# Designing a minibinder for a Spirosoma LytTR regulator

The target is a LytTR family transcriptional regulator from Spirosoma, possibly just one domain of the full protein. The binding site is made mostly of strands and loops, and the binder is a helical protein of 94 residues.

Target sequence: MTSASAPNAIKLPSISDPVAIDFITYLEGYGNYTRVYQQAKSTPLVISQTLKWFEDQLPAFIRTHKSMMVNPSYVATISQGDDARTIRLKLVDGSWISVSRRRADLVRGKLTTLRR

Starting binder sequence: GDEDDEDDEEYNEFNKELQDLMLKIIEEDPELKAVGKEKLAEEVLEEMVKISERARRLKRRNRRRFRREKRKMIRAARRQLRRVLRARVRRARQ

Structure prediction before any mutation:
């Protein structure tokens, strides 16, 4: 399938080289900035764009929380807490991702579909 | 409202200038450069957010004053960010 051979990178403010989207594991909003976490890197990039901006640029990612957005390719498990709407995600690298209660059903549905 | 600020080109440019300034400070100082841009950016993120929020509040109150004082704000931020960055490197080495 040759359709996936195109460059899959995003140009971020103040970062000279485009960032490979496949290596982005999750994003965390903080004020007017976003932390961009990458596979095999211990420290995130700090980018002067909001999480909303990233949501518009990365349609394949899942917005799980007002301050969290995840690359579904890195999700290892869905953990349920005290009730059906209390869930969180564990990534393959061991990171925990918050899921807001109002997004819980949508996130579970998206991940179940993508992982099958 | 506050959500209108995400489309505010002048505010977005201020934020980019602030980030570029932080990166330039690190690049110009061998001790900071040795620690690394990514680690140091994370260490000073809270301070950058404070500066950005103050600028946003000024712009909402008075767009002309924001434009007039932008360079002064960036110069003050340079001094503040340099001080914070050097202090964090010193603590990390102790």
């Amino acid at each position: 399938m040759t359709s996936a051979s195109a460059p899959n990178a995003i140009k971020l403010p103040s970062i000279s080289d485009p960032v490979a989207i496949d290596f982005i594991t999750y994003l965390e909003g903080y004020g007017n900035y976003t932390r961009v976490y990458q596979q095999a890197k211990s420290t995130p990039l700090v980018i002067s764009q909001t999480l909303k901006w990233f949501e518009d640029q990365l349609p394949a990612f899942i917005r799980t929380h007002k301050s969290m957005m995840v690359n579904p390719s890195y999700v290892a498990t869905i953990s349920q807490g005290d009730d059906a709407r209390t869930i969180r995600l564990k990534l393959v690298d061991g990171s925990w991702i918050s899921v807001s209660r109002r997004r819980a059903d949508l996130v579970r549905g998206k991940l179940t579909t993508l992982r099958r | 409202g506050d959500e209108d600020d995400e489309d505010d080109e002048e505010y977005n440019e201020f934020n980019k200038e602030l980030q570029d300034l932080m990166l330039k400070i690190i690049e110009e100082d061998p001790e900071l450069k040795a620690v690394g841009k990514e680690k140091l950016a994370e260490e000073v993120l809270e301070e950058m957010v404070k500066i950005s929020e103050r600028a946003r509040r000024l712009k909402r109150r008075n767009r002309r004053r924001f434009r007039r004082e932008k360079r002064k704000m960036i110069r003050a931020a340079r001094r503040q960010l340099r001080r914070v960055l050097r202090a964090r490197v010193r603590r990390a080495r102790q």

The target's strands contribute Y30, Y33, R35, L45, V46, I47 and R63 to the site. Its loops add P13, S14, G31, N32, T43, P44, S48, Q49 and T50, and a helix supplies K52.

All structures and effects on binding here are predictions, not measurements, and may be mistaken. Each mutant is made from the best design so far and compared with it.

## Around target R35, Y33 and S48

What happens when the binder's charge is reversed with E42K? Binder E42, in helix 4, lies against target R35 and forms a salt bridge with it.

The substitution is computed to be strongly unfavorable, and the starting design stays. The model cannot place the mutant reliably on the target. A likely reason is that lysine turns an attraction to the positive arginine into a repulsion.

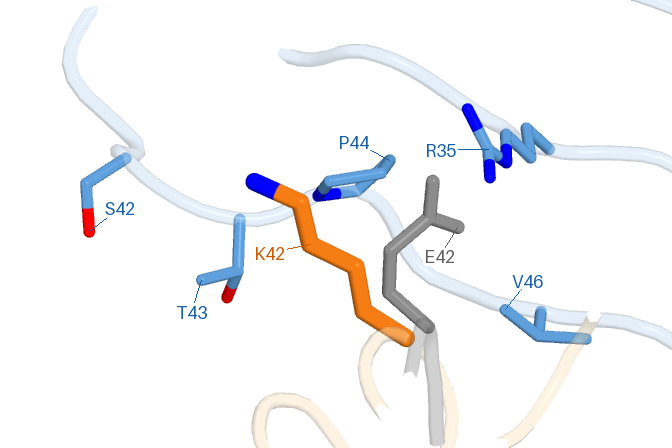
E42K near target R35, P44 and V46, with the old side chain in gray, the new one in orange and target residues in blue. The close-ups each come from a single predicted structure, whose polar contacts are dashed; some don't hold up in repeat predictions, and the text doesn't count them.

How does the binder respond to Q19W, M48I and S52M together? Binder Q19, in helix 2, touches target S14, I47 and S48, and hydrogen-bonds to S48 and to the backbone of V46 and S48. In helix 4, binder M48 rests on target Y33, and binder S52 hydrogen-bonds to the same tyrosine.

By the model, this mutant is far less likely to bind, so it is set aside. No dependable pose emerges. Added bulk and lost polar contacts could both contribute, but no single substitution can be blamed.

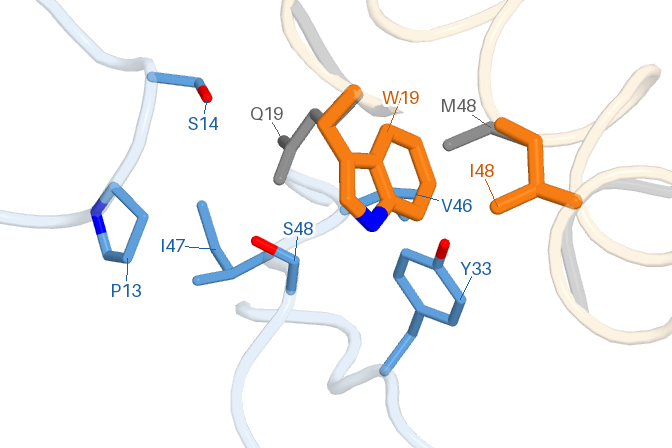
Q19W and M48I, laid onto the earlier design's pose, near target S14, Y33, V46, I47 and S48.

## The loops at target N32 and S48

What does removing a hydroxyl with Y11F do? Binder Y11, in helix 2, sits against target N32 and hydrogen-bonds to it.

The change is computed to be favorable and is carried forward. F11 still touches N32, without the hydrogen bond. Elsewhere, binder N15 gains a backbone hydrogen bond with target Y33, while binder V49 and S52 lose their contacts with that tyrosine. The ring appears sufficient here, though this mixed exchange does not clearly explain the gain.

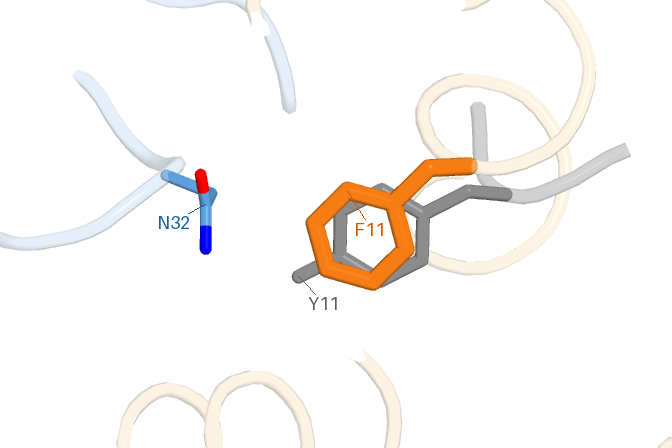
Y11F beside target N32.

What comes of shortening the glutamine with Q19S? Binder Q19 now touches target S14 and S48, and keeps its hydrogen bonds to S48 and the backbone of V46 and S48.

The mutant is less likely to bind, by the model, and Q19 stays. The binder takes a different pose, with S19 hydrogen-bonding to target N32, including its backbone. Serine may be too short to hold the old contacts at S48, and the new partner evidently does not compensate in this design.

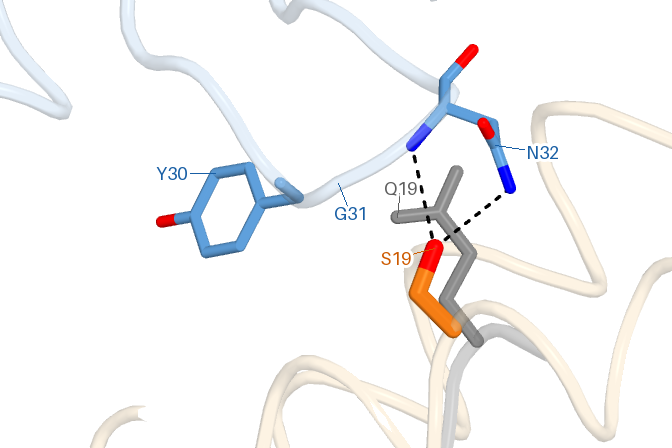
Q19S near target Y30, G31 and N32, with the old binder laid onto the new pose.

How does K16H fare, one helical turn away? Binder K16 rests against target P13.

Histidine is computed to be favorable, and this mutant becomes the best design so far. H16 lies against target S48 and Q49 and hydrogen-bonds to S48, including its backbone. A compact ring that can donate and accept hydrogen bonds probably suits this polar loop better than a long, flexible lysine.

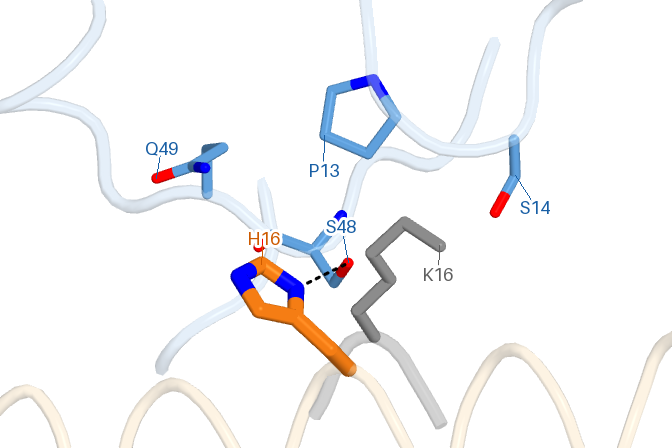
K16H among target P13, S14, S48 and Q49.

## Helix 4 and the target's strands

What is the effect of pairing D5S with L45F? Binder D5, in helix 1, only grazes target N32. Binder L45, in helix 4, nestles among target Y30, Y33, R35 and V46.

The pair is computed to be highly unfavorable and is dropped. The mutant has no convincing position on the target. Phenylalanine may be too large or rigid for the space leucine fills, although D5S could share responsibility.

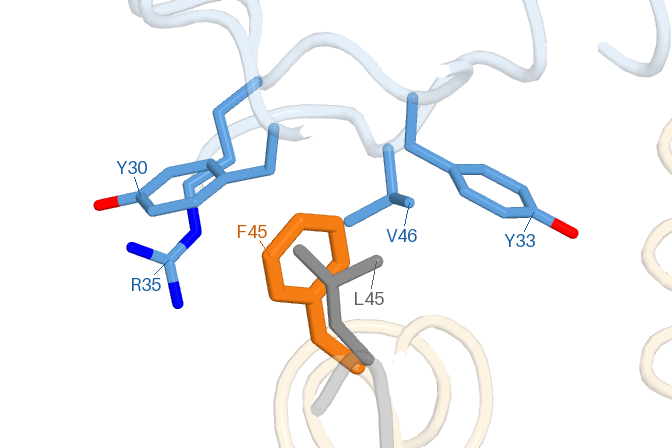
L45F among target Y30, Y33, R35 and V46.

What about the charge reversal E38R? Binder E38, also in helix 4, touches the target's L45.

The model makes this mutant much less likely to bind, and E38 is retained. The complex can no longer be predicted with confidence. Target K41 is nearby, so an acid may suit the local charge better than arginine does, though E38 shows no salt bridge.

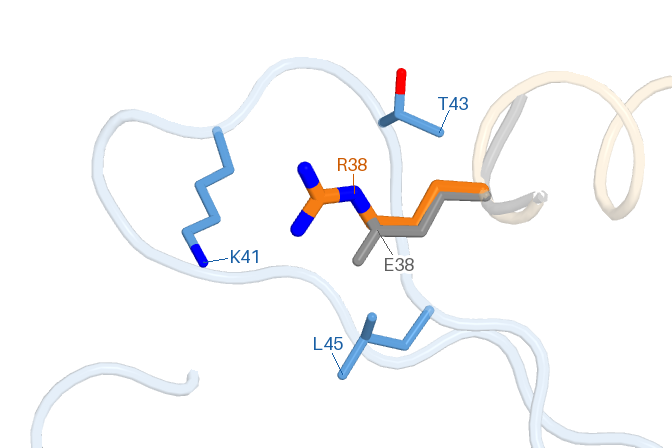
E38R, laid onto the earlier design's pose, near target K41, T43 and L45.

What follows from introducing an acid with M48E? Binder M48 lies against the ring of target Y33.

This substitution is computed to be very unfavorable and is not kept. The binder shifts to another pose, in which E48 touches target Y30 instead. Methionine's flexible, nonpolar chain probably suits the aromatic surface better than a carboxylate, which is costly to withdraw from water.

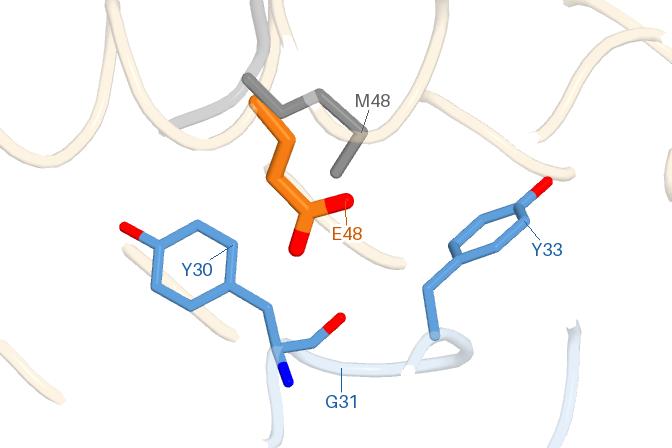
M48E near target Y30, G31 and Y33, with the old binder laid onto the new pose.

## From target N32 across to R35

How do F11N and L18A act together in helix 2? Binder F11 rests on target N32, and binder L18 brushes target Y33.

By the model, binding becomes far less likely, so F11 and L18 remain. No trustworthy pose is found. Each substitution removes nonpolar bulk, which could weaken the interface or the packing of the binder's own helices. Their effects cannot be separated.

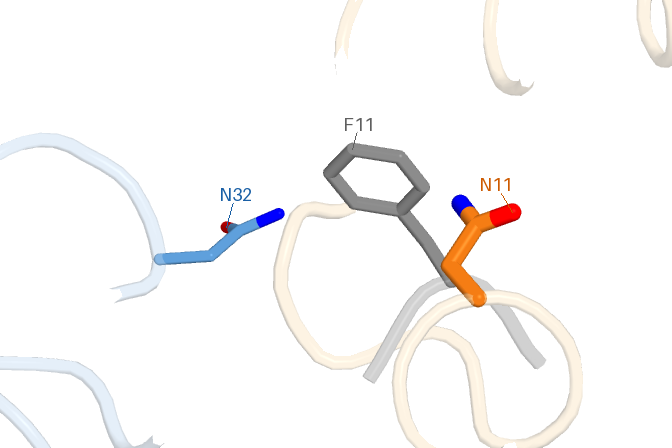
F11N beside target N32.

What does E6R do in helix 1? Binder E6 touches target T50 and K52.

The substitution is computed to be roughly neutral and is not adopted. R6 makes no consistent contact with the target, which suggests that the glutamate's contacts contribute little.

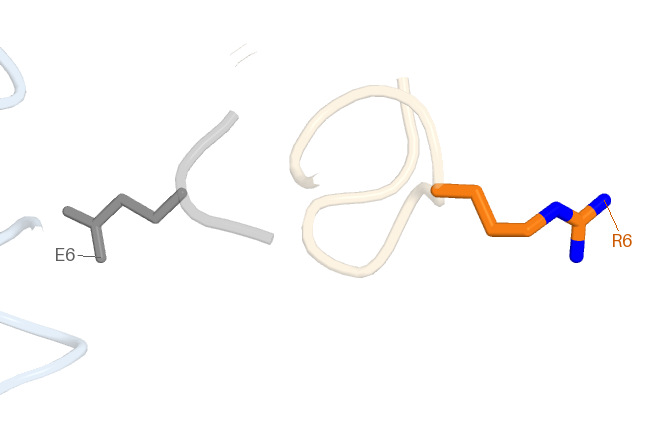
E6R, with the old binder laid onto the new pose and no target residue close enough to be drawn.

And if E6R is combined with A41L and E42L? Binder E6 starts against target T50 and K52, and binder A41 against target V46. Binder E42 touches target P44 and R35, with its salt bridge to the arginine.

This mutant is more likely to bind, by the model, and all three substitutions are carried forward. R6 now lies against target G31 and N32 and hydrogen-bonds with N32, including through backbone, while binder D7 gains a hydrogen bond to target T50. L41 touches target V46, and L42 spans R35, P44 and V46.

Nonpolar packing over V46 and the hydrocarbon part of R35 may more than replace the salt bridge. Since E6R alone changes little, the gain probably involves the leucines, but neither is tested singly and R6 may help in their company.

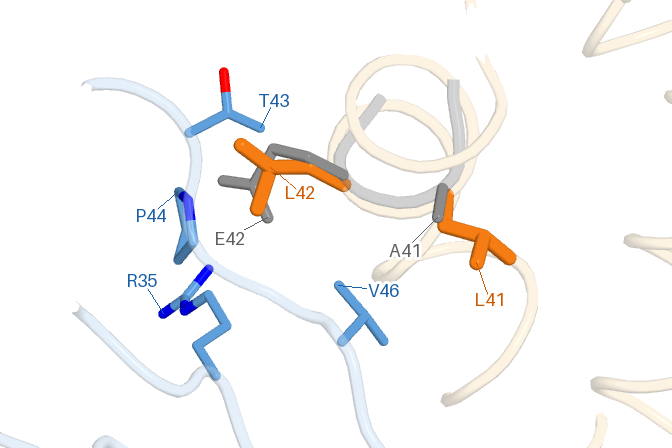
E42L and A41L near target R35, T43, P44 and V46.

## Around target S14, V46 and N32

Where do D20N and V44G lead? Binder D20, in helix 2, makes only glancing contact with target S14. Binder V44, in helix 4, has no regular partner on the target.

Together they are computed to be favorable, giving a new best design so far. N20 still just skims S14, and G44 has no regular partner either. Binder Q19 loses its packing and one kind of hydrogen bonding with target S48, keeping its bonds to the backbone. These contacts do not explain the gain, and neither substitution can be credited alone.

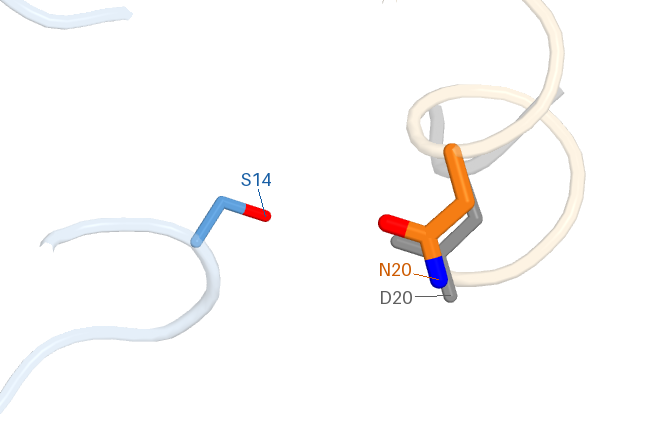
D20N beside target S14.

What happens with Q19A in this setting? Binder Q19 hydrogen-bonds to the backbone of target V46 and S48.

By the model, the mutant is about as likely to bind as before, and Q19 is left in place. A19 only brushes target Y33 and S48. The contrast with Q19S may reflect the changed setting, since binder H16 now engages S48 and Q19 does less there. Alanine also favors a helix more than serine does.

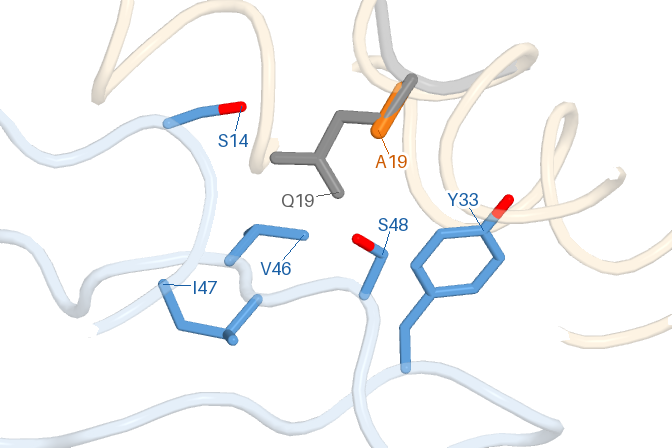
Q19A near target S14, Y33, V46, I47 and S48.

How does helix 4 take two glutamines, L41Q and S52Q? Binder L41 rests on target V46, and binder S52 lightly touches target N32 and Y33.

The combination is computed to be strongly unfavorable and is discarded. Q41 still touches V46, while Q52 lies against target G31 and N32 and hydrogen-bonds to the N32 backbone. Binder Q19 and R56 gain hydrogen bonds to target S48 and N32, respectively, and binder V49 touches target Y33. However, binder R6 loses its hydrogen bonds to N32 and its contact with G31. Q52 may compete with R6 for this loop, or polar Q41 may suit valine poorly.

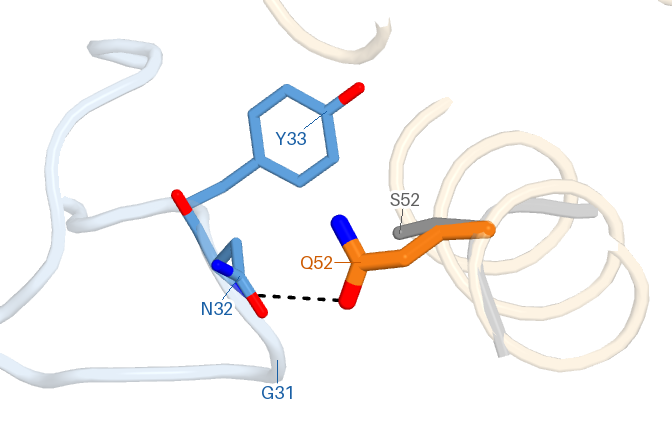
S52Q near target G31, N32 and Y33.

## Along target R35, L45 and V46

Does side-chain branching matter in L42I? Binder L42 covers target R35, P44 and V46.

The change is computed to make little difference, so leucine stays. I42 touches the same residues. Binder Q19 gains contact with target V46, and binder E38 loses contact with target L45. This patch seems to accept either shape of aliphatic side chain.

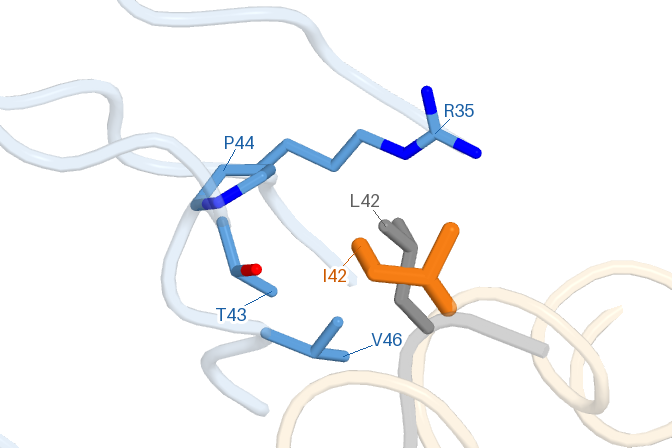
L42I near target R35, T43, P44 and V46.

What does a leucine do one turn earlier, in E38L? Binder E38 lies against target L45.

The mutant is far less likely to bind, by the model, and is not carried forward. L38 keeps the contact with target L45, and binder Q19 gains a hydrogen bond to target S48. At the other end of the interface, binder R6 loses its hydrogen bonds to target N32 and its contact with G31. The local packing does not explain the drop. Taken with E38R, it suggests that the acid itself matters, perhaps for charge balance or the binder's own structure.

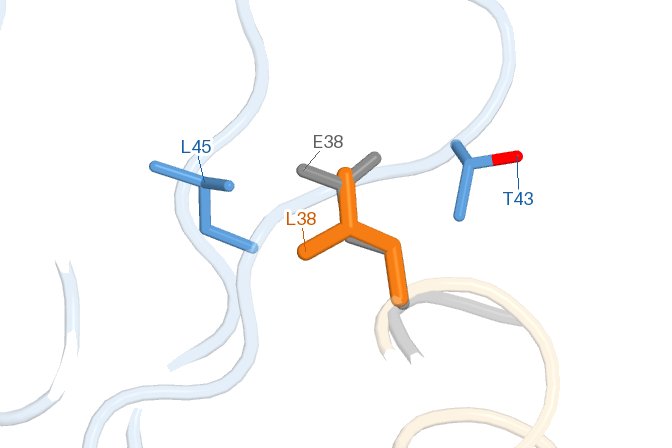
E38L beside target T43 and L45.

What results from the smaller, polar side chain of L45S? Binder L45 sits among target Y30, Y33, R35 and V46.

Serine is computed to be unfavorable, and the leucine is kept. S45 reaches only Y30. Binder Q19 regains packing and hydrogen bonding with target S48, and binder V49 touches target Y33, but these apparently cannot offset the poorly filled space.

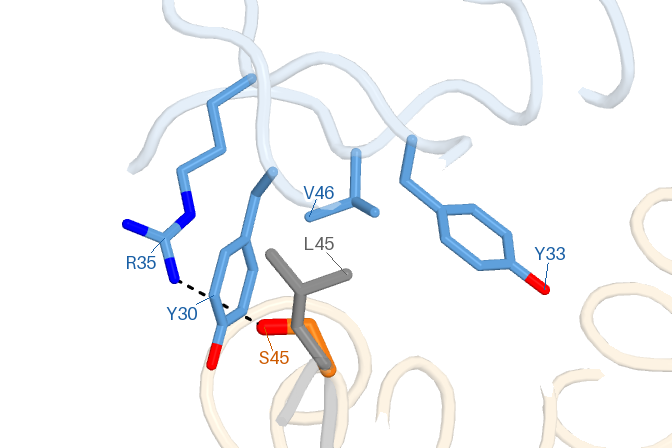
L45S among target Y30, Y33, R35 and V46.

## The whole interface

The best design overall carries E6R, Y11F, K16H, D20N, A41L, E42L and V44G. By the model, it is far more likely to bind than the starting design, and its interface is predicted with confidence.

Final binder sequence: GDEDDRDDEEFNEFNHELQNLMLKIIEEDPELKAVGKEKLLLEGLEEMVKISERARRLKRRNRRRFRREKRKMIRAARRQLRRVLRARVRRARQ

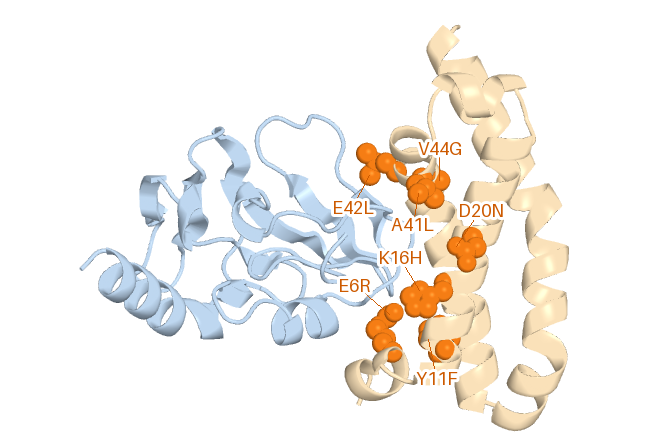
The whole final complex, with the target in pale blue, the binder in pale orange and side chains that differ from the start as orange spheres.

What does this target want from a binder? The predictions favor a nonpolar face on helix 4, laid across the target's strands. Binder L45 sits among target Y30, Y33, R35 and V46, with binder M48 on Y33 and binder V49 on Y30. Binder L41 covers target V46, and leucine or isoleucine at binder position 42 covers target R35, P44 and V46. Beside this face, glutamate is preferred at binder position 38.

At the target's loops, they favor binder H16 hydrogen-bonding to S48 and binder F11 resting on N32. Binder N15 contacts target N32 and Y33, and binder D7 bonds to target T50. Binder R6 engages target G31 and N32, though it brings no computed gain alone. In the later design, binder position 19 accepts glutamine or alanine.

The predictions argue against binder substitutions that put lysine at 42, arginine or leucine at 38, glutamate at 48, or serine at 45 or, at least in the earlier design, at 19. Phenylalanine at 45, tryptophan at 19, asparagine at 11 and glutamine at 41 or 52 also call for caution, though each is tested only alongside other substitutions.